# Tuning a nanobody against an Acidobacteriaceae carrier domain-containing protein

Target, a carrier domain-containing protein from Acidobacteriaceae: MGLDTVEIILRTEETFAIDLPDSDCAQVRTVGDLYRLVLEKLSLPYQPATETEAIPTAHNRSRLRTVTPFDFTTPDVWLTLKALIIDQLQVKDSEVHEQATFIHDLGCD

Starting nanobody binder, numbered sequentially: EVQLVESGGGVVQPGGSLRLSCVASRITISNSIIAWYRQTPGNQRDWLATITTRGTTIYADSVKGRFTVSRDNAKNTVYLQMNSLRPEDTALYYCRDLFSRYWGQGTLVTVSS

This is the structural model for those sequences.
């Protein structure tokens, strides 16, 4: 597992305040795999990424609470993960979709 | 303490422009991924734009071509330049540091004649 992959996982754990142990991450091959894993940890419903770039829902008050008032919605999860991946891997916006593999499509080592 | 402060909101006419500022303290803005959001009166929260640590910008389709994110590292500030404003752009606008989960307090934009 390369430095980029480890850093993406660490930044994901930190950003969403969740635990992503190695046993859960062993099944992660695509961006969509990580997205669904984060949604599961946050108890959020899945929505296809193509739909989440539209209008997010505003009224999810049962989610993760921190000292900040911001609650993640499913669109927030996708957009946050996409931003993390673009920042870490320096890939184009158009290259980040649910079927993109970290290793082969995004060059993650 | 880390704090993000939005400013630049106000009342403008349709077709007008505003520039919002997101000023950071106690973090270096160039090491942060900063995103702009707005919350409309209908309780919807919309992502608008993101600027990465290397300056790559990403926009929601609804604002692409009208809004531009930029950063001034010397002032530790991220800007949202909003052009061709429409009544549906009326909202509370806030910025967020995605890496550290810090939020701004928001600045109100009202687009009305």
């Amino acid at each position: 597992m390369g430095l980029d992959t480890v850093e993406i996982i660490l930044r994901t754990e930190e950003t969403f305040a969740i635990d992503l142990p190695d046993s859960d991450c062993a099944q992660v091959r695509t961006v969509g795999d990580l997205y669904r894993l984060v949604l599961e940890k946050l108890s959020l419903p899945y929505q296809p990424a193509t739909e989440t770039e539209a209008i997010p829902t505003a009224h999810n008050r049962s989610r993760l609470r921190t000292v900040t008032p911001f609650d993640f919605t499913t669109p927030d999860v996708w957009l946050t993960l996409k931003a993390l991946i673009i920042d870490q891997l320096q890939v184009k916006d158009s290259e980040v979709h649910e079927q993109a593999t970290f290793i082969h499509d995004l060059g993650c080592d | 303490e880390v704090q993000l402060v939005e400013s630049g909101g106000g009342v403008v006419q349709p077709g007008g422009s505003l520039r919002l500022s997101c000023v950071a303290s106690r973090i270096t803005i160039s090491n942060s991924i900063i995103a702009w959001y707005r919350q409309t009166p209908g309780n919807q929260r919309d992502w608008l734009a993101t600027i990465t640590t290397r300056g790559t910008t990403i926009y929601a389709d609804s604002v692409k071509g009208r809004f531009t994110v930029s950063r001034d590292n010397a002032k530790n500030t991220v800007y949202l330049q909003m052009n061709s404003l429409r009544p549906e752009d009326t909202a509370l606008y806030y910025c967020r540091d995605l890496f550290s989960r810090y939020w701004g307090q928001g600045t109100l934009v009202t687009v009305s004649s």

All structures and binding effects here are computed predictions, not measurements.

## Step 1

Problem: Binder Ile33 rests on target Ala83, Leu84 and Asp87, and binder Leu98 on target Thr80. What would you anticipate from changing isoleucine 33 to aspartate and leucine 98 to valine?

Solution: A large predicted decline, with no reliable binding geometry. Aspartate may repel target Asp87, but either substitution could be responsible.

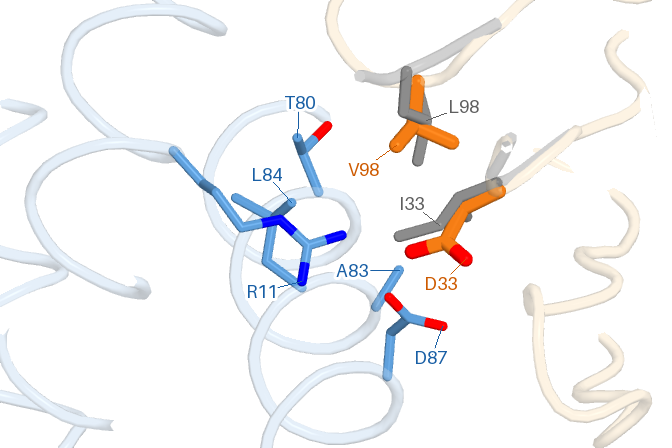
Isoleucine 33 to aspartate and leucine 98 to valine, overlaid on the earlier pose, with old side chains gray, new ones orange and target residues, including Thr80 and Asp87, blue. Throughout, dashed lines are the polar contacts of just the one model drawn; only those that persist from model to model count as bonds in the text.

## Step 2

Problem: Binder Ile58 contacts target Ile86. True or false: isoleucine 58 to alanine weakens predicted binding.

Solution: True, severely. No convincing complex emerges, probably because alanine is too small to maintain this hydrophobic contact.

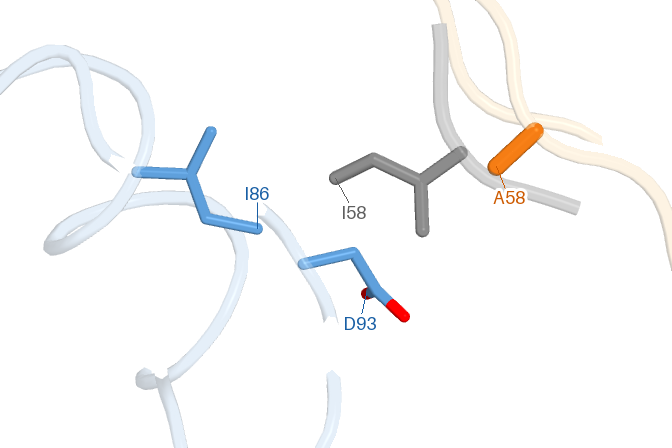
Isoleucine 58 to alanine, with target Ile86 and Asp93.

## Step 3

Problem: Binder Leu98, in CDR3, lies against target Thr80. Say whether leucine 98 to threonine raises predicted binding.

Solution: It does, and this becomes the baseline. Thr98 only grazes target Thr15 and Thr80. The binder shifts, its Arg101 trading a hydrogen bond to target Glu14's backbone for a backbone-to-backbone bond with target Phe70. The smaller, more polar residue may permit better seating.

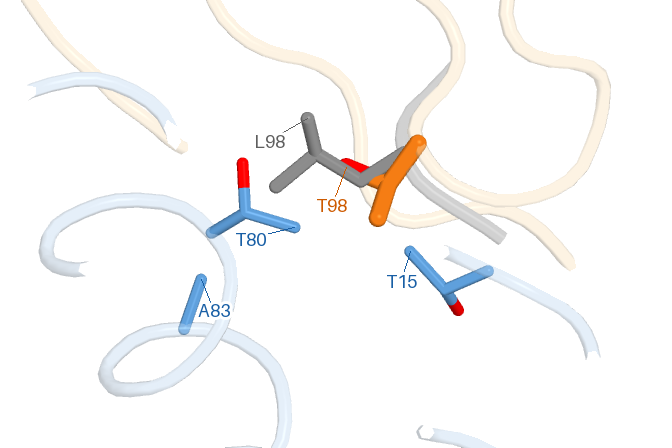
Leucine 98 to threonine, with target Thr15, Thr80 and Ala83.

## Step 4

Problem: Binder Arg54, in CDR2, leans on target Gln90. Does arginine 54 to valine make a poorer predicted binder than the baseline?

Solution: Yes, it is predicted to be poorer. Valine merely brushes target Asp87 and Gln90, suggesting that it lacks the necessary reach.

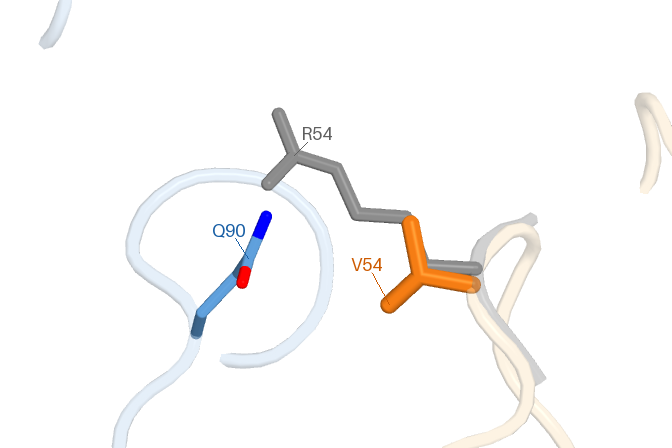
Arginine 54 to valine, with target Gln90.

## Step 5

Problem: Binder Thr52 contacts target Asp87, and binder Tyr102 meets target Val67 and Thr68. Would one anticipate weaker predicted binding from threonine 52 to arginine plus tyrosine 102 to serine?

Solution: Yes, predicted binding is much weaker, and placement becomes uncertain. Crowding by arginine, lost aromatic packing or both could explain it.

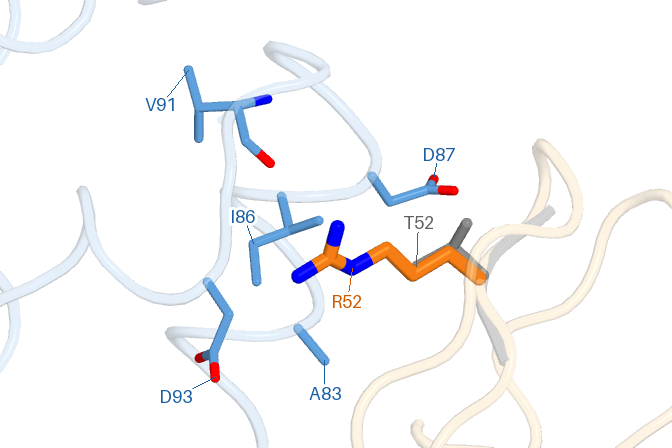
Threonine 52 to arginine, overlaid on the earlier pose, with target Ile86 and Asp87.

## Step 6

Problem: Binder Ile33, in CDR1, touches target Ala83 and Asp87. If you try isoleucine 33 to leucine, what do you expect?

Solution: A steep predicted decline, without a dependable pose. Both side chains are hydrophobic and equal in size, so branching shape probably matters here.

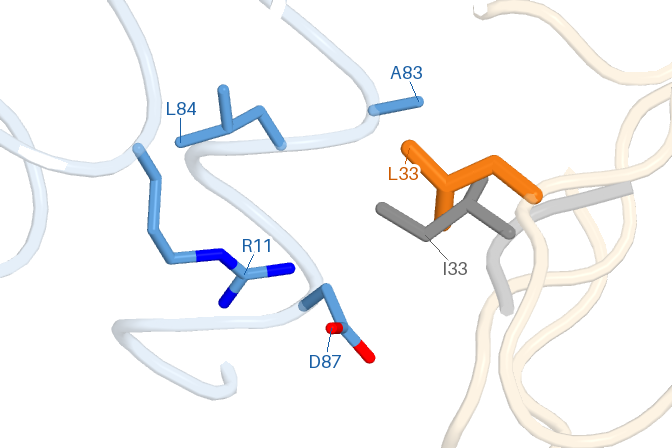
Isoleucine 33 to leucine, with target Ala83, Leu84 and Asp87.

## Step 7

Problem: Binder Arg54 rests against target Gln90. True or false: the arginine 54 to aspartate variant is predicted to bind less tightly than the baseline.

Solution: True, by a wide margin, although binder Arg96 gains contact with target Phe72. Aspartate hardly reaches target Asp87 and Gln90. It is short like valine, and repulsion from Asp87 may explain its greater cost.

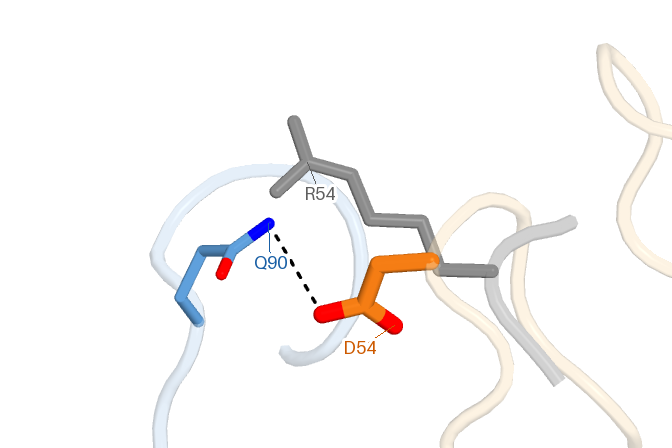
Arginine 54 to aspartate, with target Gln90.

## Step 8

Problem: Binder Ser100, in CDR3, has no consistent target contact. Say whether serine 100 to glycine raises predicted binding.

Solution: It does, and Gly100 joins the baseline. Its faint contact with target Phe70 hardly explains the gain; glycine may let the loop bend more comfortably.

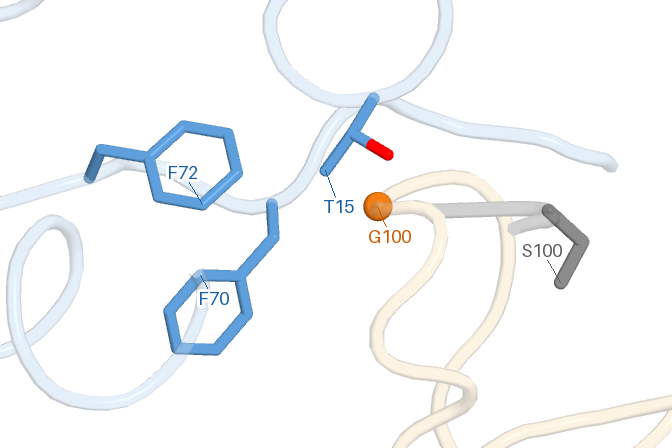
Serine 100 to glycine, the old binder overlaid on the new pose, with target Thr15, Phe70 and Phe72.

## Step 9

Problem: Binder Arg101, in CDR3, lightly touches target Glu14. Is the arginine 101 to tyrosine variant a poorer predicted binder?

Solution: Yes, modelled binding falls. Yet tyrosine hydrogen-bonds to target Ala17's backbone and presses against Ala17 and Pro69, while binder Gln105 picks up target Leu64. These added contacts do not explain the decline.

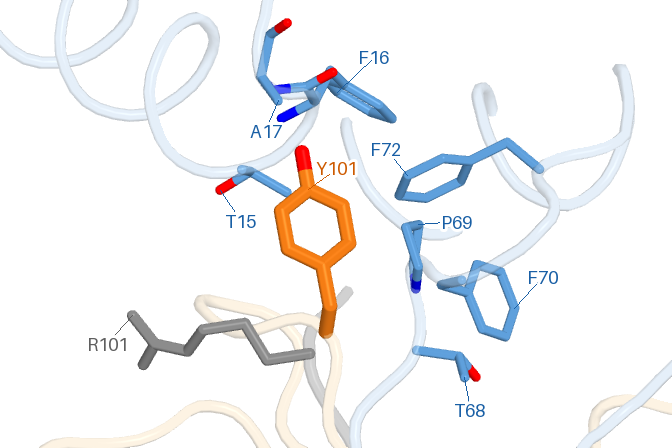
Arginine 101 to tyrosine, with target Ala17, Pro69 and Phe70.

## Step 10

Problem: In CDR3, binder Arg96 lies on target Phe70 and Phe72, and binder Phe99 on target Arg11. Would one anticipate weaker predicted binding from arginine 96 to glutamate plus phenylalanine 99 to leucine?

Solution: No, better binding is predicted, and both enter the baseline. In a shifted pose, Glu96 forms a salt bridge with target Arg61, and Leu99 nestles against target Thr15 and Leu84. Binder Thr98 gains packing with target Thr80, and binder Arg101 with target Phe72, though it nears the target's similarly charged Arg61. Charge pairing and hydrophobic fit plausibly help, but neither substitution is tested alone.

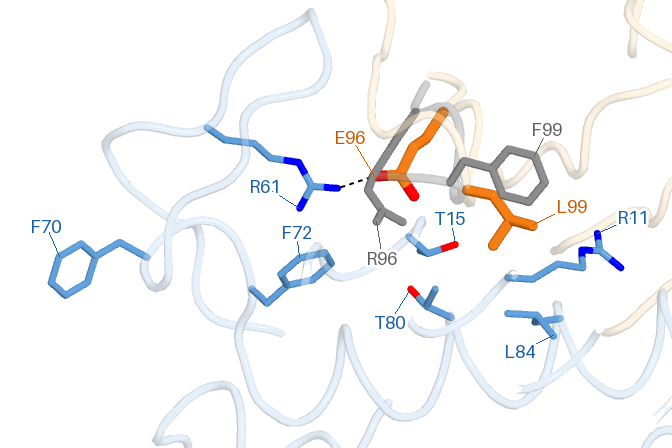
Arginine 96 to glutamate and phenylalanine 99 to leucine, with target Arg11, Thr15, Arg61 and Leu84.

## Step 11

Problem: Binder Thr52, in CDR2, sits against target Ile86 and Asp87. What outcome would you anticipate from threonine 52 to asparagine?

Solution: A large predicted decline, leaving no trustworthy pose. The site may need threonine's compact, branched shape, which asparagine and the earlier arginine both lack.

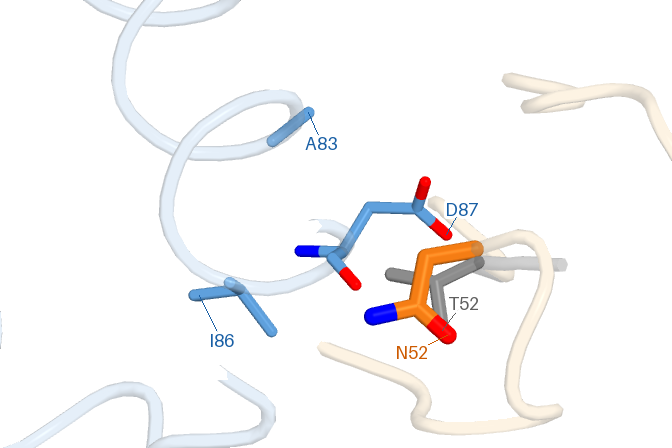
Threonine 52 to asparagine, overlaid on the earlier pose, with target Ala83, Ile86 and Asp87.

## Step 12

Problem: Binder Thr53 contacts target Asp87, hydrogen-bonding through backbone and side chain, while binder Arg54 touches and hydrogen-bonds to target Gln90. True or false: threonine 53 to arginine plus arginine 54 to isoleucine loosens predicted binding.

Solution: True, greatly, and the binder cannot be placed reliably. Lost side-chain hydrogen bonds are a likely cause, though each substitution's share is unknown.

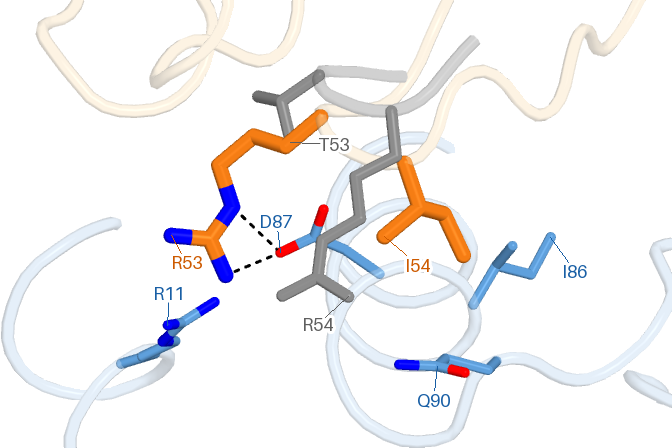
Threonine 53 to arginine and arginine 54 to isoleucine, with target Asp87 and Gln90.

## Step 13

Problem: Binder Ile58 meets target Ile86 and Asp93. Binder Arg101, near target Arg61, touches target Phe72 and hydrogen-bonds to target Asp71's backbone. Say whether isoleucine 58 to lysine plus arginine 101 to glycine raises predicted binding.

Solution: It doesn't; predicted binding drops sharply, with no clear arrangement. Lysine may suit hydrophobic Ile86 poorly, and glycine has no side chain to pack, so either could contribute.

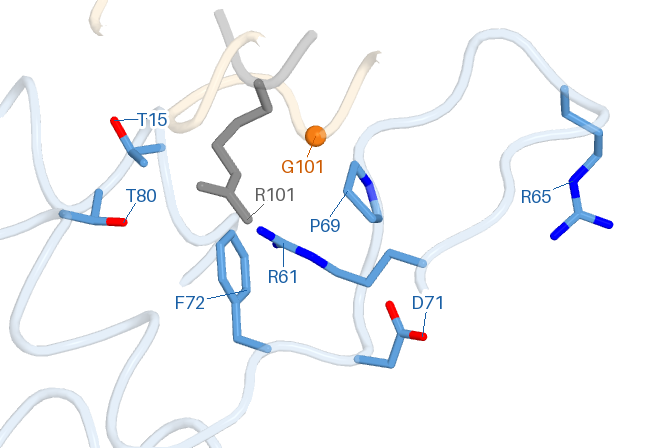
Arginine 101 to glycine, with target Arg61, Asp71 and Phe72.

## Step 14

Problem: Binder Thr53 hydrogen-bonds to target Asp87, and binder Ile58 contacts target Ile86 and Asp93. Does threonine 53 to proline plus isoleucine 58 to valine give a poorer predicted binder?

Solution: Yes, a far poorer one is predicted, with uncertain geometry. Proline lacks both the hydroxyl and the backbone NH, while valine shortens a packing side chain. Either loss may matter.

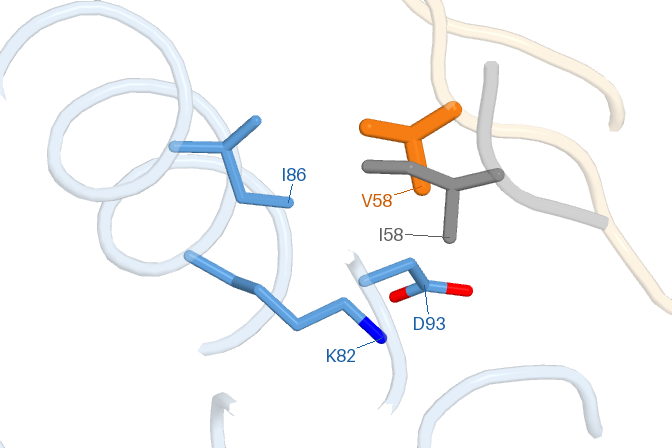
Isoleucine 58 to valine, with target Lys82, Ile86 and Asp93.

## Step 15

Problem: Binder Leu99 contacts target Thr15 and Leu84, and binder Arg101 engages target Asp71 and Phe72 near target Arg61. Would one anticipate weaker predicted binding from leucine 99 to glutamine plus arginine 101 to glutamate?

Solution: Yes, computed binding is much weaker, and no credible complex results. Glutamate might complement Arg61, but disrupting the existing contacts at either position presumably outweighs that.

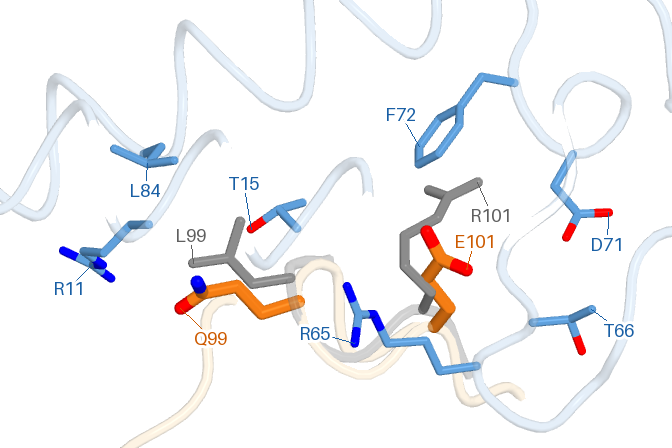
Leucine 99 to glutamine and arginine 101 to glutamate, overlaid on the earlier pose, with target Thr15, Asp71, Phe72 and Leu84.

## Step 16

Problem: Binder Arg54 lies against target Gln90 and hydrogen-bonds to it. What would you anticipate from arginine 54 to leucine?

Solution: A predicted decline. Leucine keeps the packing but loses the hydrogen bond. The pose moves, costing binder Arg45 its contacts with target Ile55 and binder Trp103 its backbone hydrogen bond to target Arg63. Arginine's polar tip seems to matter alongside its length.

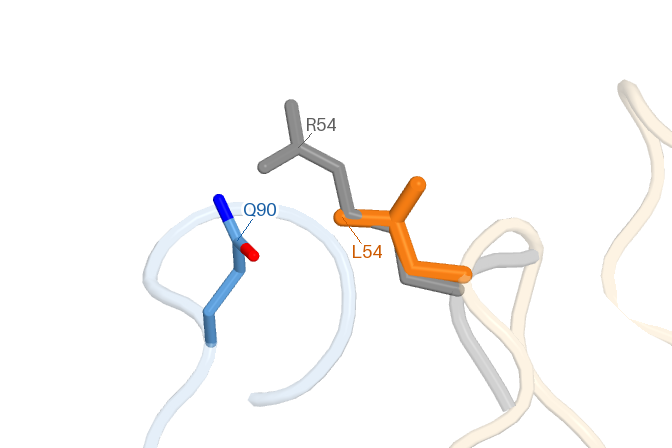
Arginine 54 to leucine, with target Gln90.

## The resulting design

The best design comes from step 10 and is predicted to bind far better than the start. It carries arginine 96 to glutamate, leucine 98 to threonine, phenylalanine 99 to leucine and serine 100 to glycine.

Final sequence: EVQLVESGGGVVQPGGSLRLSCVASRITISNSIIAWYRQTPGNQRDWLATITTRGTTIYADSVKGRFTVSRDNAKNTVYLQMNSLRPEDTALYYCEDTLGRYWGQGTLVTVSS

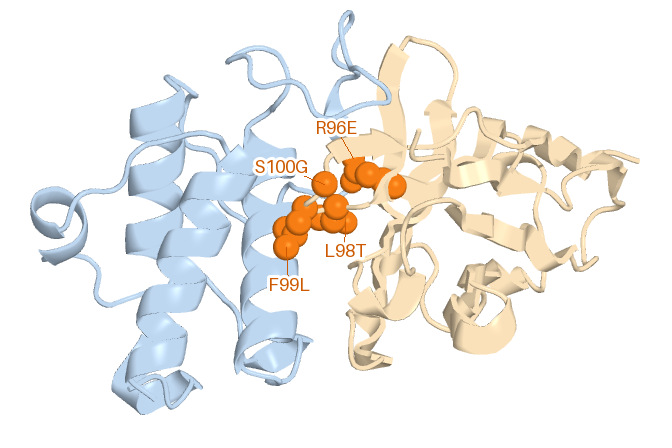
The final complex, target pale blue and binder pale orange, with side chains that differ from the start as orange spheres.

## What this target wants

Against the target helix bearing Ala83, Ile86 and Asp87, the predictions favor branched binder residues: hydrophobic Ile33 and Ile58, compact Thr52 and hydrogen-bonding Thr53. Binder Arg54 supplies a long, polar reach to target Gln90. In the binder's framework, Arg45 pairs with target Ile55 and Asp76, and Trp103 lies along target Arg61 to Arg63, though neither is varied.

All predicted gains arise in CDR3: small Thr98, flexible Gly100, and the combination of acidic Glu96 facing target Arg61 with aliphatic Leu99 facing target Thr15 and Leu84.

The predictions disfavor reshaping binder positions 33 or 52, shrinking 58, making 54 hydrophobic or especially acidic, and replacing Arg101, even with a tyrosine that adds contacts.